The starting design, a helical minibinder of 73 residues, lay with its second and third helices against a mostly helical face of its target, a STAS/SEC14 domain-containing protein from Pontibacter. All structures and binding outcomes here were computed, and none was measured.

Target sequence: MEGDVFVTIKSHQTYIEAKWSGHITSCDIITASRVYLSLMQTHDCPDKLLNDKTDVTGDWSDANDWMEFEWLPQAVFAGLRFMAHVYSSNMFSRLSARDLYLRVTPRLQMQNFNNREEGLHWLLTCLPSEQEEEVR

Starting binder: MSLAEQVMLIVKRLKAFLKKGPSEKEALKAAEEAQDEAAEVAKNVSYREYYRLLRLFMKEMKKELDKERKAQQ

Predicted starting complex, target first:
């Protein structure tokens, strides 16, 4: 499992918060994203993710093929619908996040933000477009 | 003009801008605008072609940004 230095996952009532830090490689993205996917597949997780990369450096865009073709279909099937991504100030990390947005939209409703507060506000105002069966 | 050629034209314009020595903030903004332009070129094609065009753009854009960053050392 990825160590606490790279990503911390916190469960809130209506969303999951993933906070990343440090110099992150594409391998780190893939490793941590497998753990998060496993969590979604084995637990009843909210359909909202706050993905905070404020304190990240590094170019992780090479993970985006895997994210698009392997991670995304499984995450959406597991119920993920919305992701607020908070940019780092690092140029290559920002461009990686923009590339990810282009790959996942509209299958996942993703938006990129310059600060956590705007991202969280957007995320909390997102509504599921329809309900699953009420009897659940 | 093929869609790949259109993407490469976008990269060529970005390269010319970067050679003017913009600040890091200006370079990022130009790269973001080029990224948006490339996405528009790819907007109405099959998913397979969309994926290919975005990969081409990212590869070439990163190459030009890396060259300019190293030239400023």
């Amino acid at each position: 499992m990825e160590g606490d230095v790279f990503v911390t996952i916190k469960s809130h009532q209506t969303y999951i918060e993933a906070k990343w830090s440090g110099h992150i490689t594409s391998c780190d993205i893939i490793t941590a994203s497998r753990v998060y996917l496993s969590l979604m597949q084995t637990h009843d997780c909210p359909d909202k993710l706050l993905n905070d990369k404020t304190d990240v450096t590094g170019d992780w865009s090479d993970a985006n093929d895997w994210m698009e073709f392997e991670w995304l279909p499984q995450a959406v099937f597991a119920g993920l619908r919305f992701m607020a991504h908070v940019y780092s100030s690092n140029m290559f990390s920002r461009l990686s996040a923009r590339d990810l947005y282009l790959r996942v939209t509209p299958r996942l409703q993703m938006q990129n933000f310059n600060n956590r507060e705007e991202g969280l506000h957007w995320l909390l105002t997102c509504l599921p477009s329809e309900q699953e069966e009420e009897v659940r | 003009m093929s869609l790949a050629e259109q993407v490469m034209l976008i990269v060529k314009r970005l390269k010319a801008f970067l050679k003017k020595g913009p600040s890091e903030k200006e370079a990022l903004k130009a790269a973001e605008e080029a990224q948006d332009e490339a996405a528009e070129v790819a907007k109405n094609v099959s998913y397979r072609e969309y994926y290919r065009l975005l990969r081409l753009f990212m590869k070439e854009m990163k190459k030009e940004l890396d060259k300019e960053r190293k030239a400023q050392q």

Binder helix 2 ran along target Arg94, Leu95 and Arg98. Helix 3 stretched from target Leu102 and Phe69 to Met91 and Phe92, pairing its basic side chains with target Asp59, Asp62 and Asp65. This design was the initial reference, the running best on which each variant was built and against which it was judged.

## Ala31Gly

Ala31Gly made a poorer predicted binder. The alanine's methyl group, on helix 2, had rested against target Leu95. The variant could not be placed reliably, but glycine presumably cost both that packing and some helix stability.

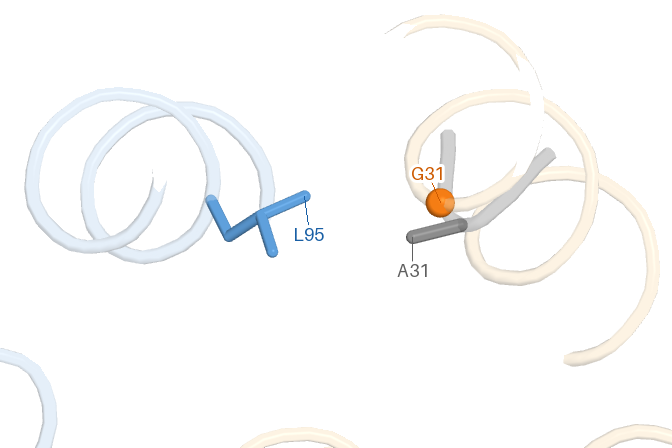
Ala31Gly beside target Leu95, with the old side chain in gray, the new in orange and the target in blue. These views use one predicted model apiece and draw its polar contacts as dashes; a bond that most other predictions lack is treated as absent in the text.

## Glu24Gln

Predicted affinity fell with Glu24Gln. The helix 2 glutamate had only grazed target Met91, and the variant's binding mode was uncertain, so the contacts did not explain the loss.

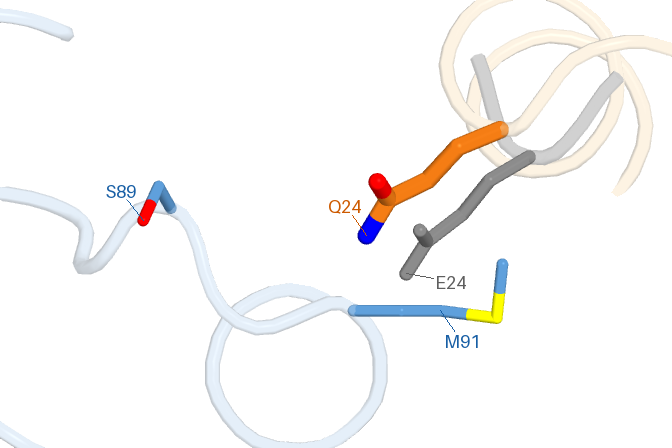
Glu24Gln, overlaid on the earlier design's pose, with target Ser89 and Met91.

## Tyr50Val

With Tyr50Val, on helix 3, predicted binding was weaker. The tyrosine had lain against target Leu102 and hydrogen-bonded to its backbone. No dependable model emerged, but the likely problem was that valine's short, nonpolar side chain cannot make that bond.

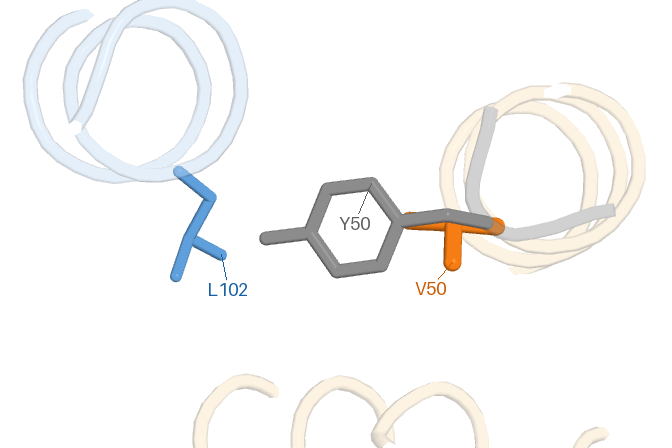
Tyr50Val beside target Leu102.

## Glu24Val

Glu24Val lowered predicted affinity and left the binder's placement in doubt. The glutamate's marginal contact with target Met91 again offered little explanation. Both replacements here removed a negative charge, which may have mattered indirectly.

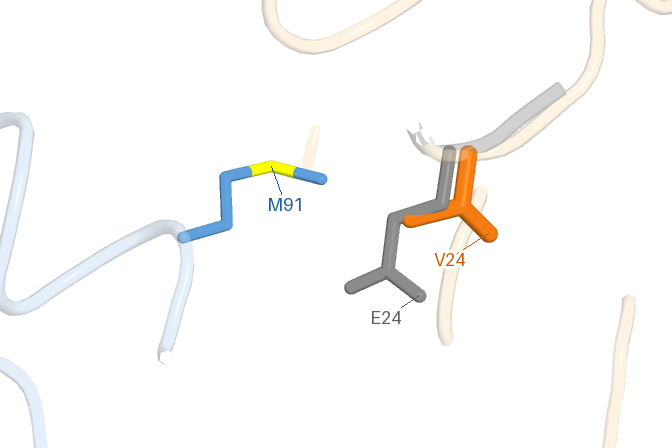
Glu24Val beside target Met91.

## Glu32Tyr

The Glu32Tyr variant was a far poorer predicted binder. From helix 2, the glutamate had formed a salt bridge with target Arg94 and met Arg98 through packing and a backbone hydrogen bond. Without a trustworthy model the cause was unclear, though a large ring may have fitted badly between the arginines.

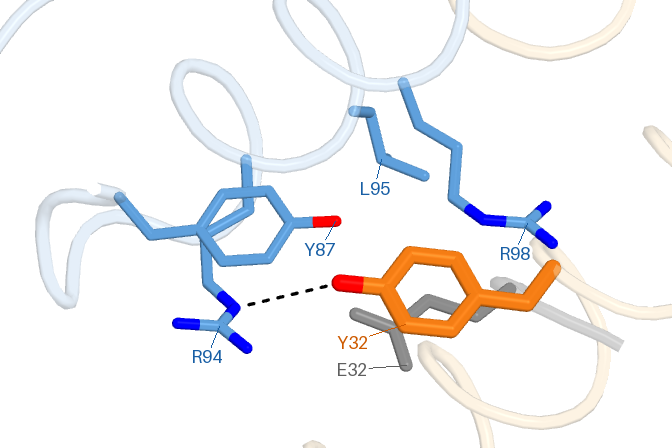
Glu32Tyr among target Tyr87, Arg94, Leu95 and Arg98.

## Arg55Glu

Arg55Glu weakened predicted binding. This helix 3 arginine had leaned on target Asp65 and formed a salt bridge with it. Although the new arrangement was uncertain, reversing the charge probably turned attraction into repulsion.

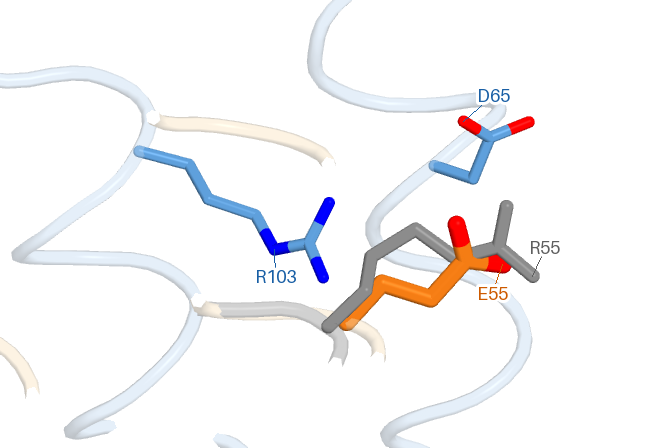
Arg55Glu near target Asp65 and Arg103.

## Tyr50Lys

Predicted affinity rose sharply with Tyr50Lys, and this variant became the reference. Lysine gave up the ring's packing on target Leu102 but kept the hydrogen bond to its backbone. Taken with the valine result, this suggested that the position needed a donor with reach, and that a flexible, charged amine suited the backbone carbonyl better than a phenol did. The contacts alone did not account for the size of the gain.

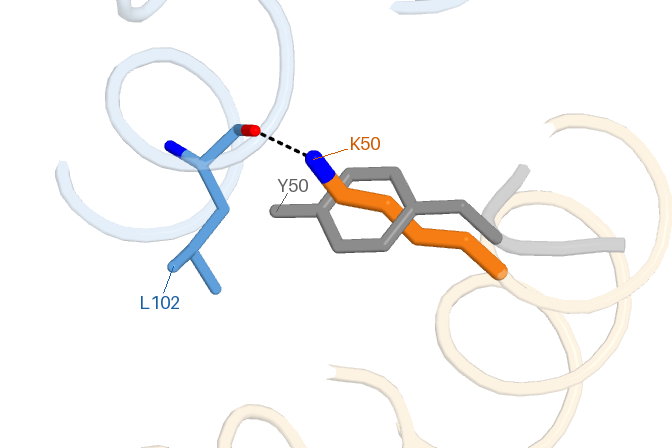
Tyr50Lys beside target Leu102.

## Asp66Arg

Asp66Arg gave a better predicted binder and was carried forward. Both side chains touched target Phe92 from helix 3, but arginine added a salt bridge to Asp59 in a target loop. Exchanging an acid for a base beside this acidic patch plausibly explained the improvement.

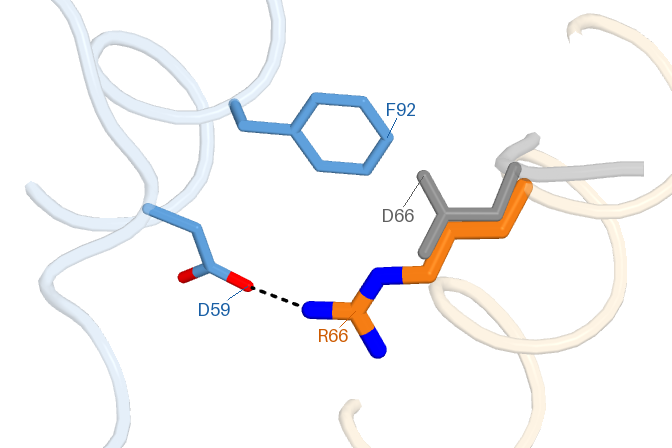
Asp66Arg with target Asp59 and Phe92.

## Tyr47Asn

Tyr47Asn left predicted binding about the same, and the reference stood. The helix 3 tyrosine had hydrogen-bonded to target Glu68 and packed against both it and Phe69, whereas asparagine found no lasting partner. Either those contacts were worth little, or packing gained between binder Lys62 and target Phe92 offset them.

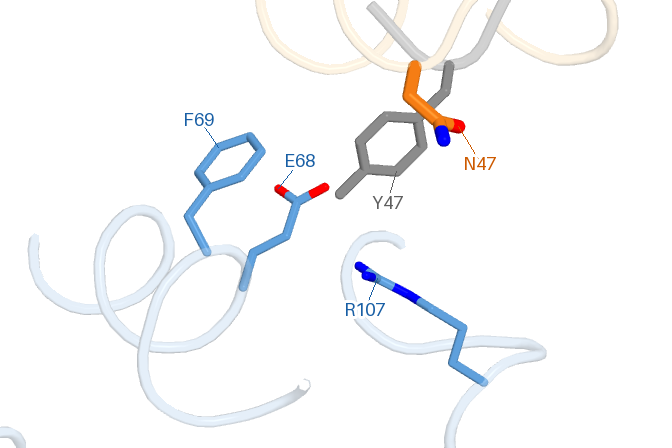
Tyr47Asn near target Glu68, Phe69 and Arg107.

## Leu28Met

Predicted affinity hardly moved with Leu28Met, which was not kept. Methionine on helix 2 preserved the leucine's contacts with target Met91 and Arg94 but missed Leu95. Elsewhere, binder Lys62 gained packing on target Phe92, while binder Glu24 and Tyr47 lost theirs on target Met91 and Glu68, respectively. These shifts seemed minor or offsetting.

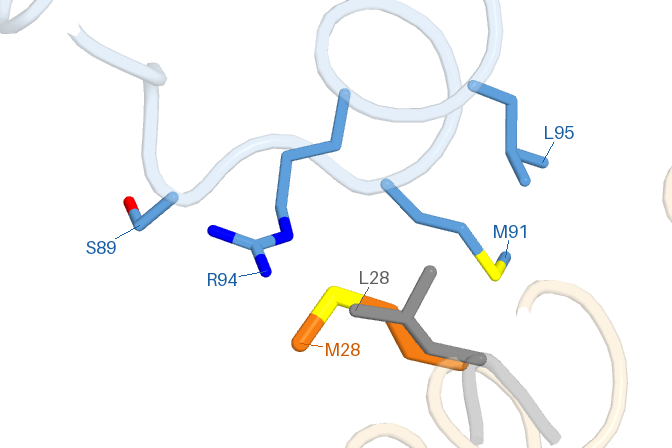
Leu28Met among target Ser89, Met91, Arg94 and Leu95.

## Gln35Phe

Predicted binding was far weaker with Gln35Phe. The helix 2 glutamine had hydrogen-bonded to target Arg98 and the backbone of Leu95. Phenylalanine packed against target Arg98, Asp99 and Leu102 but could make neither bond. Binder Glu32 traded its backbone hydrogen bond with Arg98 for a salt bridge, and binder Glu24 and Leu28 lost contact with target Met91 and Leu95, respectively. Extra bulk was apparently no substitute for a well-placed amide.

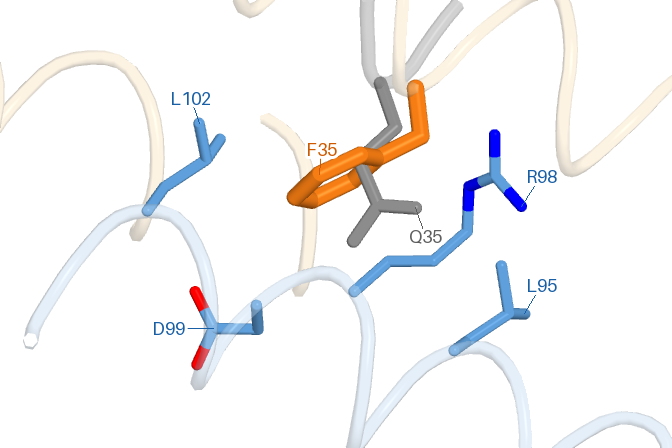
Gln35Phe among target Leu95, Arg98, Asp99 and Leu102.

## Tyr47Arg/Tyr51Ala

Tyr47Arg/Tyr51Ala raised predicted affinity and became the new reference. Position 47 left target Glu68 and Phe69 to lie against Arg107, despite their like charges. One turn along helix 3, alanine kept the tyrosine's contact with target Phe69 but lost its hydrogen bond and packing with Asp65.

Binder Gln35, Arg48 and Met58 gained contacts with target Leu102, Phe69 and Leu95, respectively, while binder Leu54 left Leu102. Removing two rings may have let the helices settle better, but neither replacement could be credited alone.

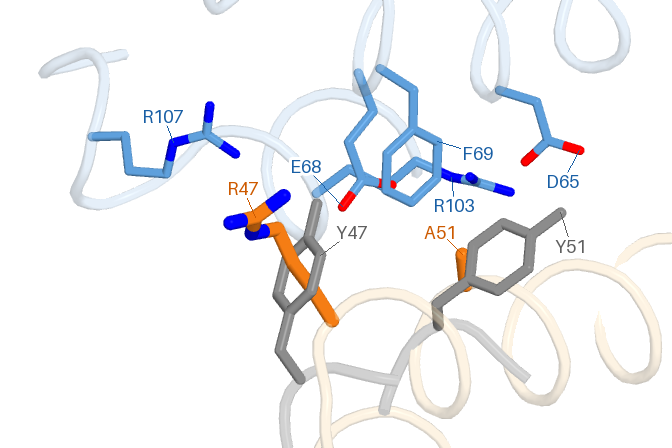
Tyr47Arg/Tyr51Ala with target Asp65, Glu68, Phe69, Arg103 and Arg107.

## Glu32His/Arg48Lys

Glu32His/Arg48Lys was about as good a predicted binder as the reference and was not adopted. Lysine still touched target Phe69. Histidine packed on target Tyr87 and Arg98 without the glutamate's salt bridge or backbone hydrogen bond. Binder Gln35 lost its hydrogen bond to Arg98 and shifted its packing from target Leu102 to Leu95, which binder Ala31 no longer touched. The bridge to target Arg94 thus seemed dispensable in this setting, hinting that tyrosine's size had been the earlier problem.

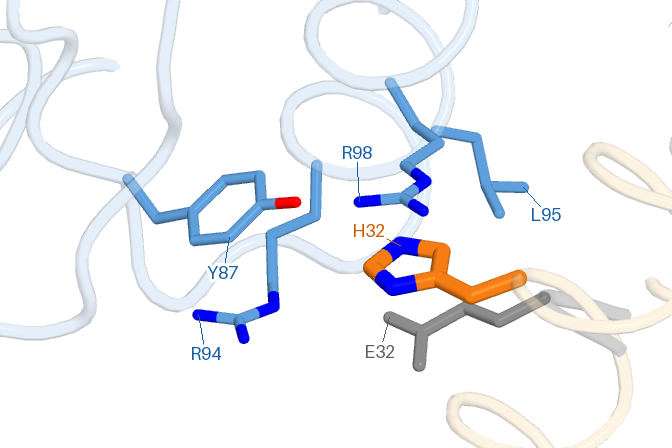
Glu32His among target Tyr87, Arg94, Leu95 and Arg98.

## Leu28Lys/Arg69Leu

With Leu28Lys/Arg69Leu, predicted affinity stayed level and the reference remained. Lysine still packed on target Met91 and Arg94 and added a hydrogen bond to the Ser89 backbone, but it lost Leu95 and brought positive charge near Arg94. On helix 3, leucine rested on target Phe92, which the arginine had only brushed. Gains and losses, including a new salt bridge from binder Glu32 to target Arg98, may have cancelled.

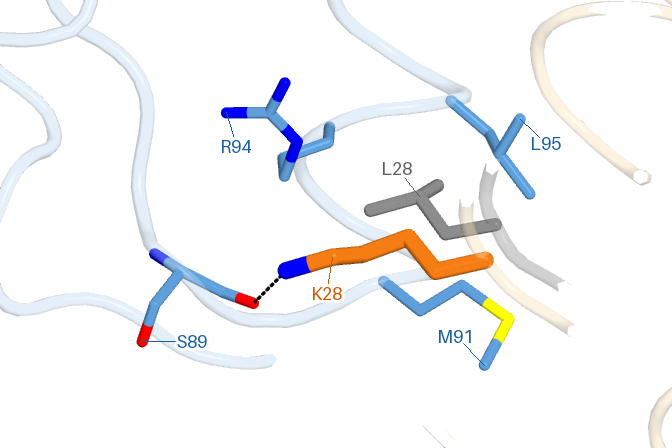
Leu28Lys among target Ser89, Met91, Arg94 and Leu95.

## Arg69Lys

Arg69Lys made no real difference to predicted binding and was set aside. The faint contact with target Phe92 disappeared, suggesting that it had contributed little. Binder Arg47 picked up target Phe69 without evident benefit.

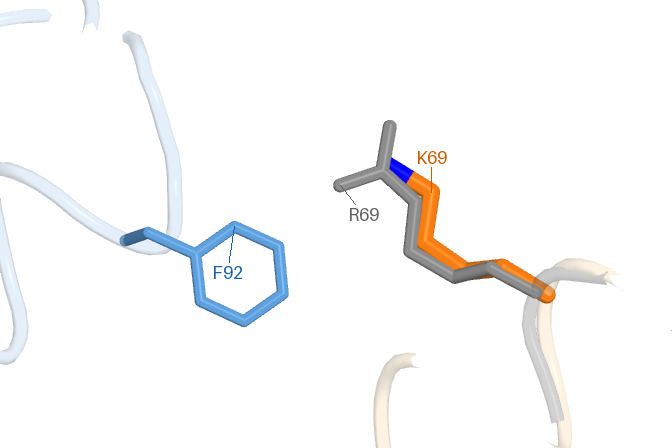
Arg69Lys near target Phe92.

## Arg69His

The Arg69His variant was a comparable predicted binder, so the reference was retained. Histidine made no persistent contact with the target, consistent with a position at the rim. Binder Arg47 and Leu54 gained packing on target Phe69 and Leu102, respectively, to little apparent effect.

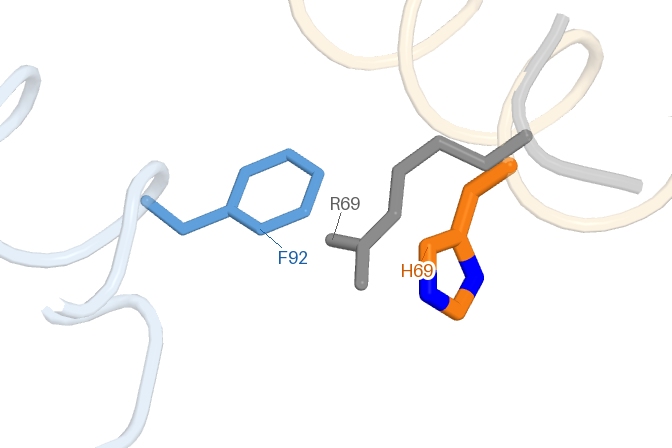
Arg69His near target Phe92.

## Arg55Lys/Arg69Trp

Predicted affinity was essentially unchanged by Arg55Lys/Arg69Trp, and the pair was not kept. Lysine preserved the salt bridge to target Asp65, losing both the arginine's packing there and its closeness to target Arg103. Tryptophan reached target Met91. Set against Arg55Glu, this suggested that positive charge mattered more than shape at position 55.

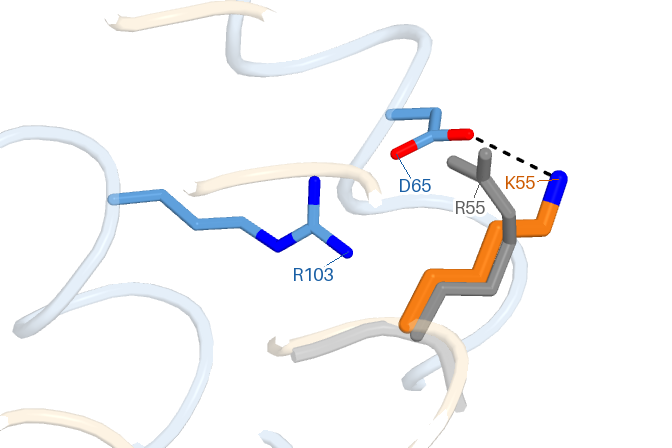
Arg55Lys near target Asp65 and Arg103.

## What the target wanted

The best design carried Tyr47Arg/Tyr50Lys/Tyr51Ala/Asp66Arg. It was a far better predicted binder than the start, with a confidently modelled interface.

Final binder: MSLAEQVMLIVKRLKAFLKKGPSEKEALKAAEEAQDEAAEVAKNVSRREKARLLRLFMKEMKKELRKERKAQQ

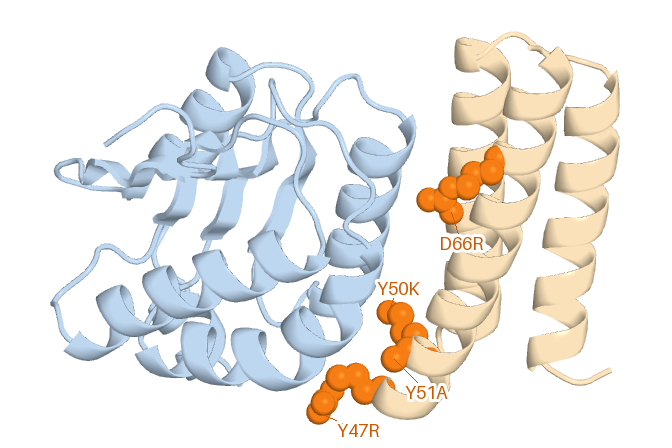
The final complex, with the target in pale blue, the binder in pale orange and side chains that differ from the start as orange spheres.

The predictions favored a nonpolar center held in place by specific polar contacts. Binder Leu28, Ala31, Met58, Met61 and Leu65 covered target Met91, Phe92 and Leu95. On helix 2, the Gln35 amide linked target Arg98 and the Leu95 backbone, while binder Glu32 and Asp36 paired with target Arg94 and Arg98. On helix 3, the preference was for lysine at 50, reaching the backbone of target Leu102, and for basic side chains at 55, 62 and 66, facing target Asp65, Asp62 and Asp59. Arginine at 47 and alanine at 51 were favored as a pair, and positions 28 and 69 tolerated the replacements tried.

The predictions argued against large aromatic rings at binder positions 32 and 35, acids at 55 and 66, a short nonpolar side chain at 50, glycine at 31, and loss of the glutamate at 24.